# Fitting an antibody Fv to a GFA family protein

The surface we are looking at belongs to a GFA family protein from Alphaproteobacteria. Our binder, an antibody Fv, covers a patch of loops and neighbouring strands where charged side chains sit beside stretches of accessible backbone. Nothing here is measured in a lab: the structures are computed, and each effect is judged by how a prediction rates the interface.

The target's sequence: MAEAHEGGCLCGRVRFRVTGPPIRTSVCHCAFCQRRTGSAFAVLPFFKAEAVEMTGAAPATYRHVSDESGRWLEVEFCPRCGANTGLRVERAPQGRVIAGGCFDDPGWFGVDRHIWTRSKLPWVALPADCVLEEKG

The starting design: VH: DVQLQESGPSLVKPSQTLSLTCSVTGDTISRQPFSWIRKFPGNRLEYMGYVDALGDAVYNPSLKSRISITRDTSKNQYYLDLNSVTTEDTATYYCANYALSYWGQGTLVTVSA VL: DIVLTQSPATLSVTPGNSVSLSCRASQSVGNELHWYQQKSHESPRLLIKAASTLASGIPSRFSGSGSGTDFTLSINSVETEDFGMYFCQQSYTDIYTFGGGTKLEIK

In silico complex, binder last:
């Protein structure tokens, strides 16, 4: 029986439950993720869409098209409190990213890789035992 | 398991304030919004409003001048105050989570002289 | 306000037969329509969430369909324990609204 993990936005209107582990979890250091989160990086556990149940209100979305790839992604967020709750991406339309910090207890999943490390902020240290990719 | 339990008076006089408490166990009122709903005689349901995970309340506009929903996180309780009640406020009052997947048992409040 | 109109108001059925209950919204609510059962002297019980997802612990004879403005709750092979009130509820707006209910009673 796969374990369930819950989380949500700051005001609690957007809530979710995931069943089972992410397919993978990436930490993205690209400039886009830095700007969209206002942080040094984004924590991106990736799930099959069917593993994610929205248990509260649906998030609002903002669609961005990458200048580099021409592909879209959708930033998901709570329109009331502003919390970034997830992403959807064109390359994996059957999948869903949950913003890792939105879990009620975010320590349950691990990190498989760090990506876009060529854009990493200089004061961030990378773990020695993780896959490192200079580009996405 | 999440459990919700309403408590408060069953009889309130017109023009008074109806005050109810919802006690929550098995969840914390700091994680999701919690709601008040009422059911009138004749089976009509009305969503009254909620208090969110940060303690901010949102009210049904039909009630906004009379309603207050507050909470006490140390007791894991949230409260309904409905001012200036009339006999039209006679109803069964329920507490519930935001998704309405967990409901209290309900408490009948009669407004009568 | 989004008005939810349920029909019929009363539905009489012999146990073992199948029924469908209708809920129509005054404007599109996407899939944000939910179904509840309320038996006498009990609290409402969530049956179907987001138009078609069966809630935990609900028998598979219940199902939901629809999107936008027209929604249906279906009960395949009604059992005696299914008699009572059924309500739809929308969560598209911040302040929810409910339908007027359908009473399911024994024929």
């Amino acid at each position: 029986m796969a374990e369930a993990h819950e989380g949500g936005c700051l005001c609690g209107r957007v809530r979710f439950r995931v069943t089972g582990p992410p397919i993978r979890t990436s930490v993205c250091h690209c400039a886009f993720c830095q700007r969209r989160t206002g942080s040094a990086f984004a924590v991106l556990p990736f799930f099959k869409a069917e593993a994610v149940e929205m248990t509260g209100a649906a998030p609002a979305t903002y669609r961005h098209v990458s200048d580099e790839s021409g592909r879209w992604l959708e930033v998901e967020f709570c329109p009331r409190c502003g919390a970034n709750t997830g992403l959807r991406v064109e390359r994996a339309p059957q999948g869903r990213v949950i913003a890792g910090g939105c879990f009620d207890d975010p320590g349950w999943f691990g990190v498989d890789r760090h990506i876009w490390t060529r854009s990493k902020l200089p004061w961030v240290a990378l773990p020695a035992d993780c896959v490192l990719e200079e580009k996405g | 398991d999440v459990q919700l339990q309403e408590s408060g008076p069953s009889l309130v006089k017109p023009s008074q304030t109806l005050s109810l408490t919802c006690s929550v166990t098995g969840d914390t009122i700091s994680r999701q919004p919690f709601s008040w709903i009422r059911k009138f005689p004749g089976n009509r349901l009305e969503y009254m409003g909620y208090v969110d995970a940060l303690g901010d309340a949102v009210y049904n506009p039909s009630l906004k001048s009379r309603i207050s929903i507050t909470r006490d996180t140390s007791k894991n309780q949230y409260y309904l105050d409905l001012n200036s009640v009339t006999t039209e406020d006679t109803a069964t009052y329920y507490c519930a989570n935001y998704a309405l997947s967990y409901w209290g048992q309900g408490t009948l409040v009669t407004v009568s002289a | 306000d989004i008005v939810l109109t349920q029909s019929p108001a009363t539905l009489s059925v012999t146990p073992g037969n199948s029924v469908s209950l209708s809920c129509r919204a005054s404007q599109s609510v996407g899939n944000e329509l939910h179904w509840y059962q309320q038996k006498s002297h009990e609290s409402p019980r969530l049956l179907i969430k987001a138009a078609s997802t069966l809630a935990s612990g609900i028998p598979s004879r219940f199902s939901g369909s629809g999107s936008g403005t027209d929604f249906t709750l279906s009960i395949n092979s009604v059992e005696t324990e299914d008699f009572g009130m059924y309500f739809c509820q929308q969560s598209y707006t911040d302040i929810y609204t409910f339908g007027g209910g359908t009473k399911l009673e024994i024929k």

Binder residues carry H: for the heavy chain or L: for the light chain, and target residues have no prefix. Numbering runs sequentially along each chain, with no antibody scheme applied.

At the start, CDR-H1 lies against G12, R13 and R15, and its H:R31 forms a salt bridge with D104. CDR-H2 covers L10 and C11, with H:D52 pairing with R80. Both H:Y98 and L:D94 reach R13, while L:K49 pairs with E53. Each candidate is made from the best design so far and compared with it.

## 1. H:L54→W

We begin in CDR-H2 with H:L54→W, and predicted binding is sharply reduced. The leucine rests against L10 and C11, a modest nonpolar contact. With tryptophan, the model can no longer place the binder reliably, so we have no new contacts to inspect. The broad, rigid ring may be too much for this spot. We keep the starting design.

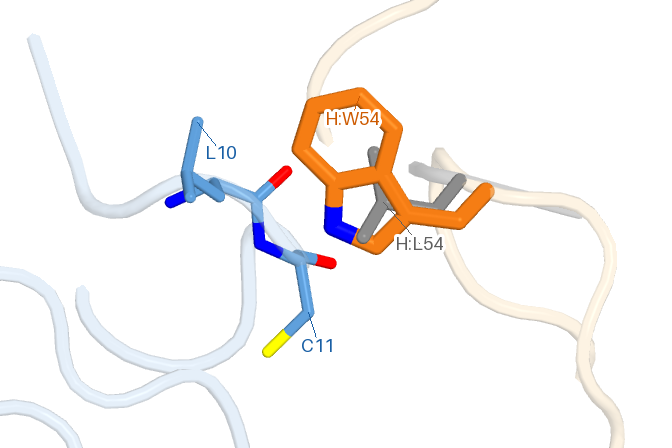
H:L54→W laid onto the earlier pose beside L10 and C11, with the old side chain in gray, the new one in orange and target residues in blue. Only one of the repeated predictions is pictured each time, with dashes for its possible hydrogen bonds; a bond that most other predictions lack is treated as absent in the text.

## 2. L:D94→N

Next comes L:D94→N in CDR-L3, which also greatly reduces predicted binding. The aspartate forms a salt bridge with R13. Asparagine has almost the same shape but no charge, and the candidate finds no dependable position on the target. That points to the negative charge as the useful feature, and the aspartate stays.

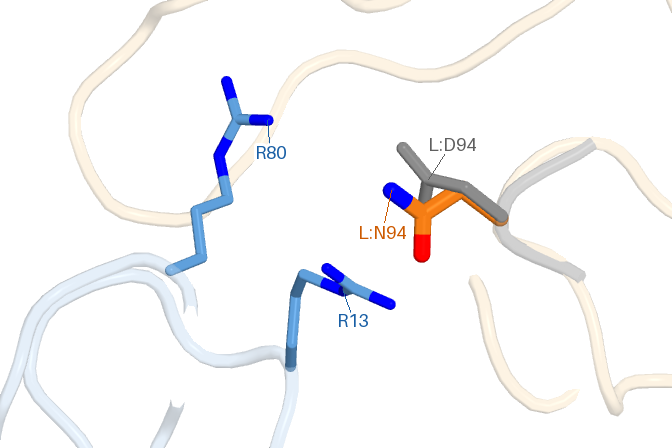
L:D94→N laid onto the earlier pose, near R13 and R80.

## 3. H:P33→A

With H:P33→A in CDR-H1, predicted binding is improved. Proline lies against G12 and R13, whereas alanine only grazes C11 and G12. Elsewhere, H:A99 settles against G56, and H:D27 comes near E6, a pairing of like charges that is unlikely to help.

Why would a lighter touch do better? Removing the proline ring frees a backbone NH and relaxes the loop's geometry, which may ease the fit, although these contacts do not establish that. We carry H:A33 forward.

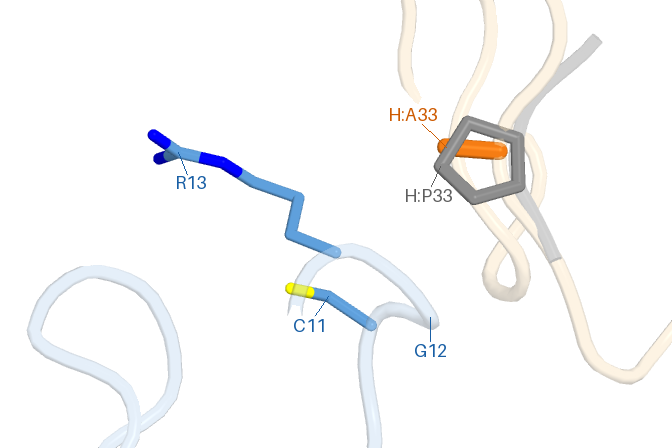
H:P33→A beside the target's C11, G12 and R13.

## 4. H:Q32→S/H:D56→E/H:S101→Y

This candidate combines H:Q32→S/H:D56→E/H:S101→Y, one edit in each heavy-chain CDR, and it improves predicted binding. Glutamine at H:32 simply leans on R15; serine keeps that contact and adds a hydrogen bond. At H:101, a serine that scarcely reaches T55 becomes a tyrosine lying against M54 and T55. Neither acid at H:56 has a lasting contact with the target. H:Y50 also gains a hydrogen bond to R13.

Both the hydroxyl near an arginine and the added aromatic surface make chemical sense, but we cannot divide the credit. All three edits enter the best design so far.

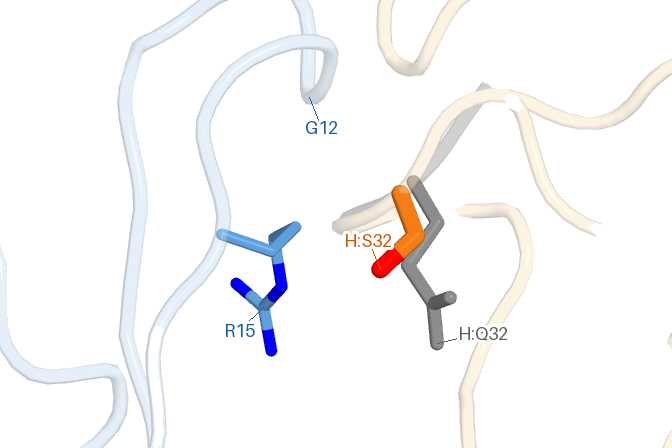
H:Q32→S with the target's G12 and R15.

## 5. H:Y98→F

Now take H:Y98→F in CDR-H3: predicted binding is improved again. The tyrosine hydrogen-bonds to R13 in the starting design, but by this stage it only rests against R13 and A57. Phenylalanine touches the same residues, so the contacts alone don't explain the gain. Perhaps the ring does the work, and a hydroxyl without a partner is a liability at the interface. H:F98 is kept.

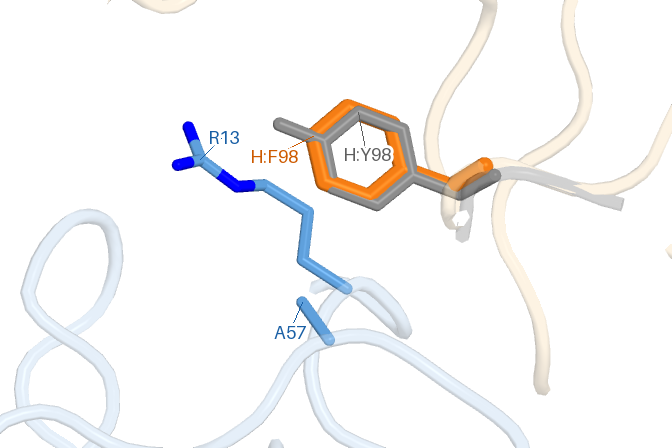
H:Y98→F alongside R13 and A57.

## 6. H:D52→V/H:A53→L/H:V58→Q

The CDR-H2 edits H:D52→V/H:A53→L/H:V58→Q leave predicted binding much reduced. Beforehand, H:D52 and H:A53 both sit against C11, the backbone of H:A53 hydrogen-bonds to that of C11, and H:V58 brushes R80. Afterwards, the placement is too uncertain to read. A backbone hydrogen bond needs a close approach, which branched or larger side chains could obstruct, but no single edit can be blamed. We set the candidate aside.

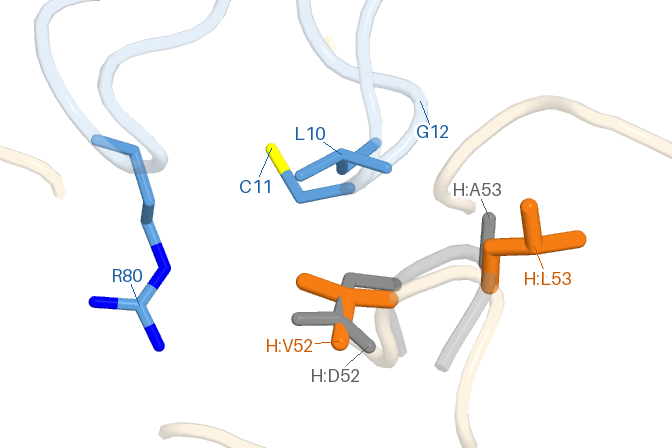
H:D52→V and H:A53→L near L10, C11, G12 and R80.

## 7. H:A99→G

For H:A99→G in CDR-H3, predicted binding is essentially unchanged. Alanine sits against G56, while glycine, lacking the methyl group, only skims T55, G56 and A57. Meanwhile H:D27 gains a salt bridge with R15, and H:Y101 reaches E53 and hydrogen-bonds to it. These gains may offset the looser contact, or the methyl may matter little. With no advantage to the edit, alanine remains.

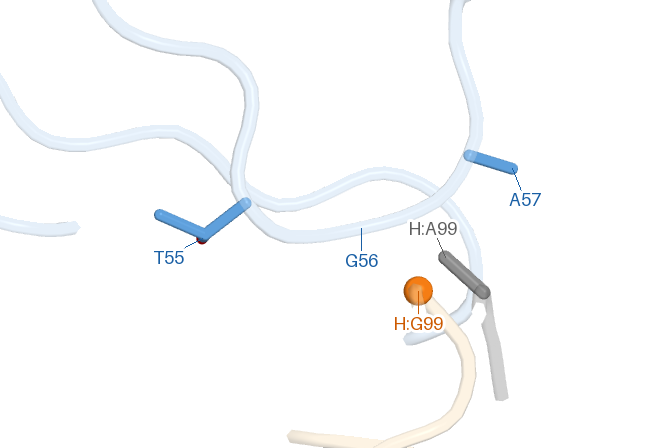
H:A99→G next to T55, G56 and A57.

## 8. H:A33→D/H:D52→E/H:L54→I

Here we have H:A33→D/H:D52→E/H:L54→I, and the reduction in predicted binding is large. In the best design so far, H:A33 touches R13 and forms a backbone-to-backbone hydrogen bond with G12. H:D52 contacts C11, and H:L54 contacts L10.

The candidate yields no trustworthy arrangement. An extra acid near R13 might look attractive, and the other edits look conservative, but together they may crowd a closely fitted loop. We cannot tell which matters most, and none is retained.

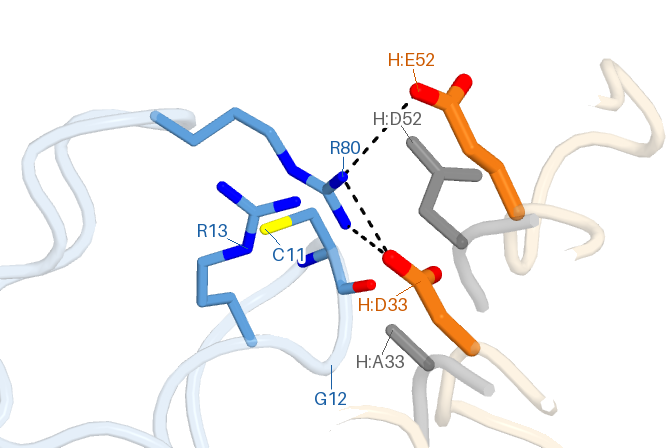
H:A33→D and H:D52→E around C11, G12, R13 and R80.

## 9. H:D27→P/H:Y102→R/L:D94→H

Across both chains, H:D27→P/H:Y102→R/L:D94→H reduces predicted binding steeply. H:D27 sits near the like-charged E6, H:Y102 lightly touches R17 and T55, and L:D94 holds the salt bridge to R13. After the edits, the model cannot settle on a binding position.

Any relief from removing the acid near E6 is hidden. Losing the charge at L:94 could be enough, given candidate 2, though a new arginine near R17 or a proline in CDR-H1 might contribute. The best design so far stands.

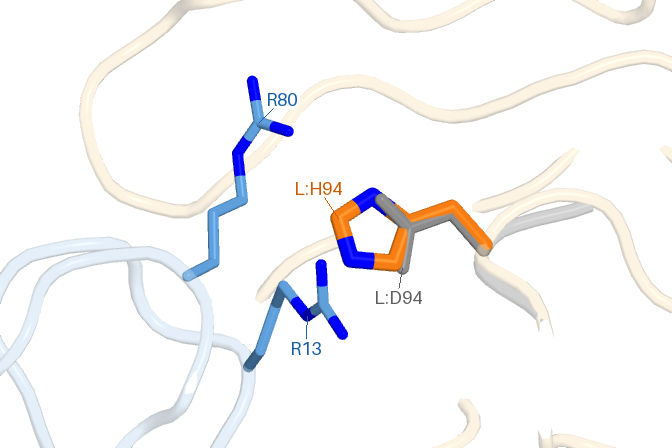
L:D94→H laid onto the earlier pose, with R13 and R80 drawn.

## 10. H:A33→P/H:E56→I/H:Y101→A

With H:A33→P/H:E56→I/H:Y101→A, predicted binding is heavily reduced. H:A33 supplies the backbone bond to G12 and a contact with R13, H:Y101 covers T55, and H:E56 has no consistent partner. No reliable complex emerges for the candidate.

Proline cannot donate a backbone hydrogen bond, and its return agrees with the preference seen in candidate 3. But the tyrosine ring disappears at the same time, so the cause stays unresolved. We discard all three edits.

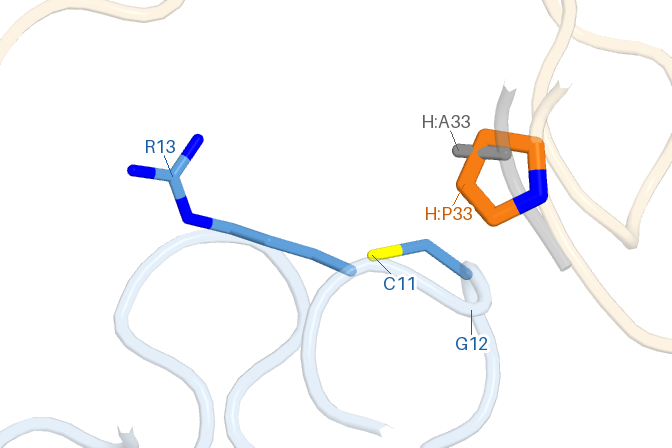
H:A33→P beside C11, G12 and R13.

## 11. L:D94→Q

Back in CDR-L3, L:D94→Q gives reduced predicted binding. The binder still finds a position, but the salt bridge gives way to glancing contacts with R13 and R80. A new hydrogen bond from H:R31 to the backbone of D104 does not make up the difference.

The drop is smaller than with asparagine, although that edit was made on an earlier design. Both neutral amides fall short, which supports the need for an acid here. L:D94 stays.

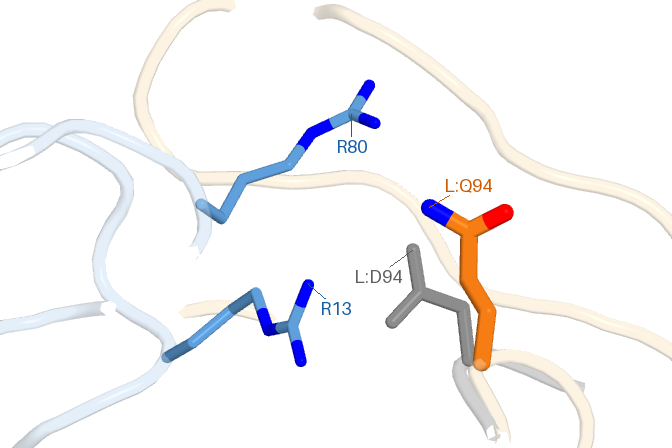
L:D94→Q near the target's R13 and R80.

## 12. L:K49→W

The framework edit L:K49→W strongly reduces predicted binding. At this stage the lysine hydrogen-bonds to the backbone of M54. Tryptophan instead lies against I23, F46, A92, Q94 and G95 of the target, because the whole binder is modelled in a different pose.

So those contacts come at the expense of the original arrangement. A slender side chain with a polar tip probably suits the edge of M54 better than a bulky ring. We keep the lysine.

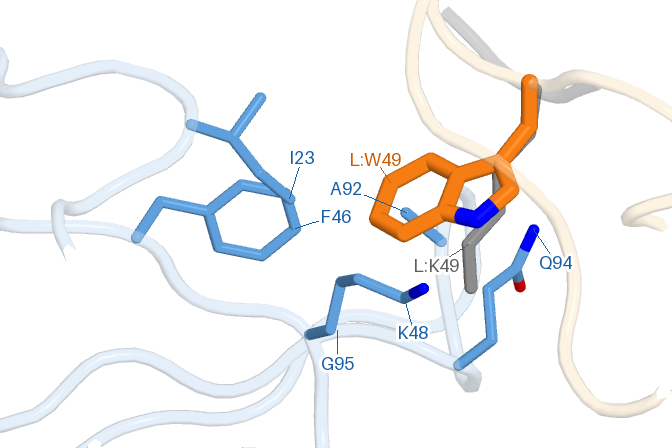
L:K49→W with the old binder laid onto the new pose, among the target's I23, F46, K48, A92, Q94 and G95.

## 13. H:S32→L

In CDR-H1, H:S32→L brings a large reduction in predicted binding. Leucine still touches R15 but cannot make serine's hydrogen bond. The effect spreads: H:A33 loses its backbone bond to G12 and its contact with R13, and H:N97 loses a hydrogen bond to the backbone of T55.

A branched, nonpolar side chain may hold the loop away from the target. Size alone is an unlikely explanation, since earlier designs accommodate glutamine. Serine remains.

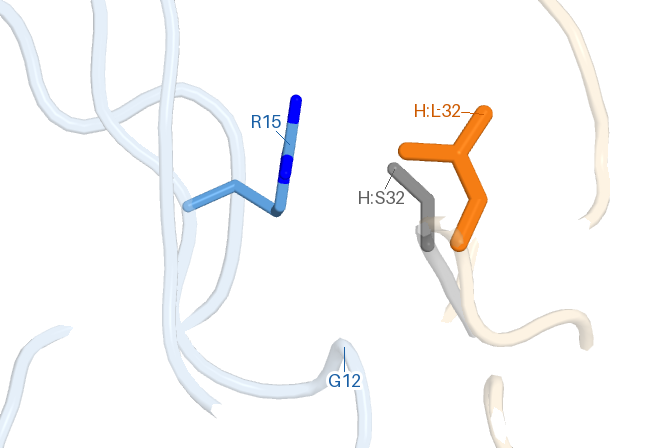
H:S32→L with G12 and R15.

## 14. H:F98→L

When we make H:F98→L, predicted binding is reduced by a wide margin. Phenylalanine spans R13 and A57, while leucine reaches only R13. That arginine also loses its contacts with H:A33 and H:Y50, including the tyrosine's hydrogen bond, although H:Y50 now leans on R80.

Being hydrophobic seems insufficient here. A flat ring may both bridge to A57 and hold R13 where its other partners can reach it. H:F98 stays in place.

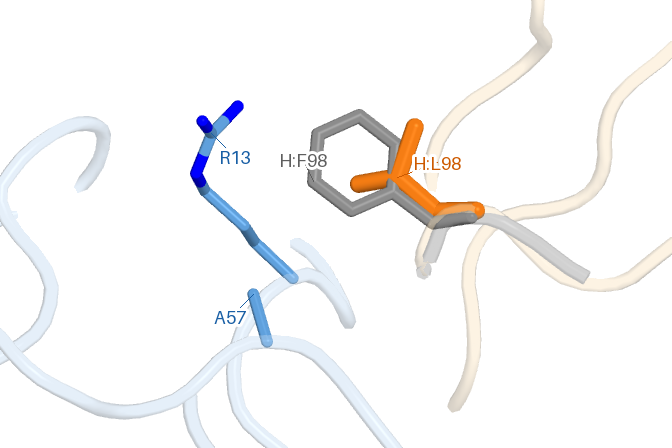
H:F98→L beside R13 and A57.

## 15. H:Y50→H/H:L54→D/H:F98→L

For H:Y50→H/H:L54→D/H:F98→L, predicted binding is again greatly reduced. H:Y50 rests on R13 and hydrogen-bonds to both R13 and R80; histidine keeps only the bond to R13. H:D54 trades leucine's contact with L10 for a salt bridge to R80, and H:L98 again misses A57. H:D52 now touches both arginines and forms a salt bridge with R13.

The new charge pairs do not rescue the candidate. Since H:F98→L is very costly alone, we cannot judge the other edits separately. None is carried forward.

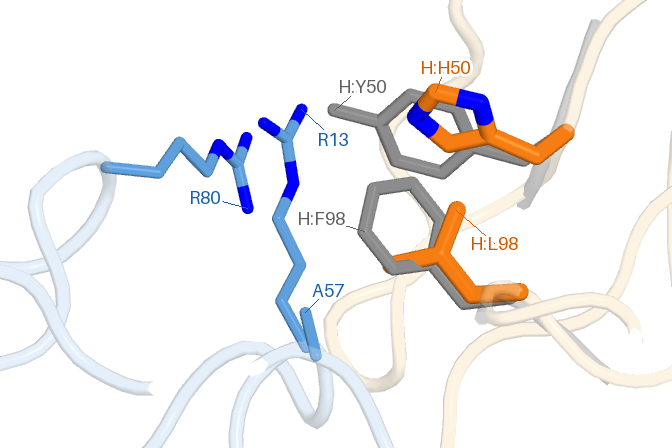
H:F98→L and H:Y50→H around R13, A57 and R80.

## What this target wants

The overall best is candidate 5, which carries H:Q32→S/H:P33→A/H:D56→E/H:Y98→F/H:S101→Y. Its predicted binding is much improved over the start, and the modelled interface is moderately confident.

The final design: VH: DVQLQESGPSLVKPSQTLSLTCSVTGDTISRSAFSWIRKFPGNRLEYMGYVDALGEAVYNPSLKSRISITRDTSKNQYYLDLNSVTTEDTATYYCANFALYYWGQGTLVTVSA VL: DIVLTQSPATLSVTPGNSVSLSCRASQSVGNELHWYQQKSHESPRLLIKAASTLASGIPSRFSGSGSGTDFTLSINSVETEDFGMYFCQQSYTDIYTFGGGTKLEIK

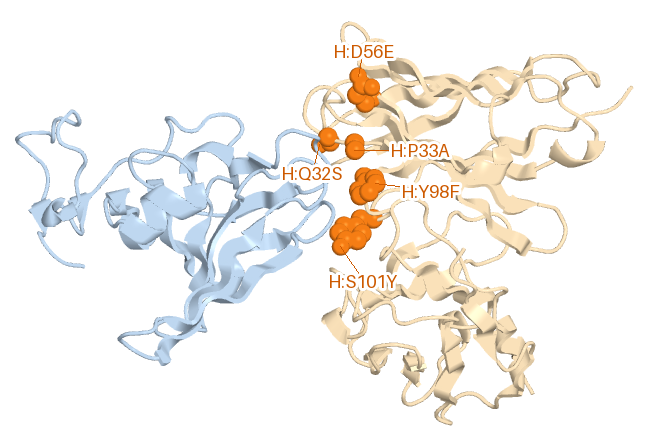
The whole final complex, with the target in pale blue, the binder in pale orange and side chains that differ from the start as orange spheres.

The predictions favor a binder built around R13: an acid at L:94 to pair with it, and an aromatic ring at H:98, preferably phenylalanine, to span it and A57. H:Y50 adds hydrogen bonds to R13 and R80, though its role is never isolated.

They also favor a close approach to the loop from L10 to R13. Alanine at H:33 and H:53 accompanies backbone bonds to G12 and C11, serine at H:32 bonds to R15, and leucine at H:54 covers L10. Along M54 to G56, the favored design uses lysine at L:49 and H:N97 for backbone hydrogen bonds, tyrosine at H:101 for surface contact, and a small residue at H:99, where glycine does about as well as alanine. H:R31 pairs with D104 but is never varied.

On this computed evidence, avoid neutralizing L:94, placing proline at H:33, using leucine at H:32 or H:98, and putting tryptophan at H:54 or L:49. New contacts elsewhere are not expected to pay for disturbing R13 and its loop.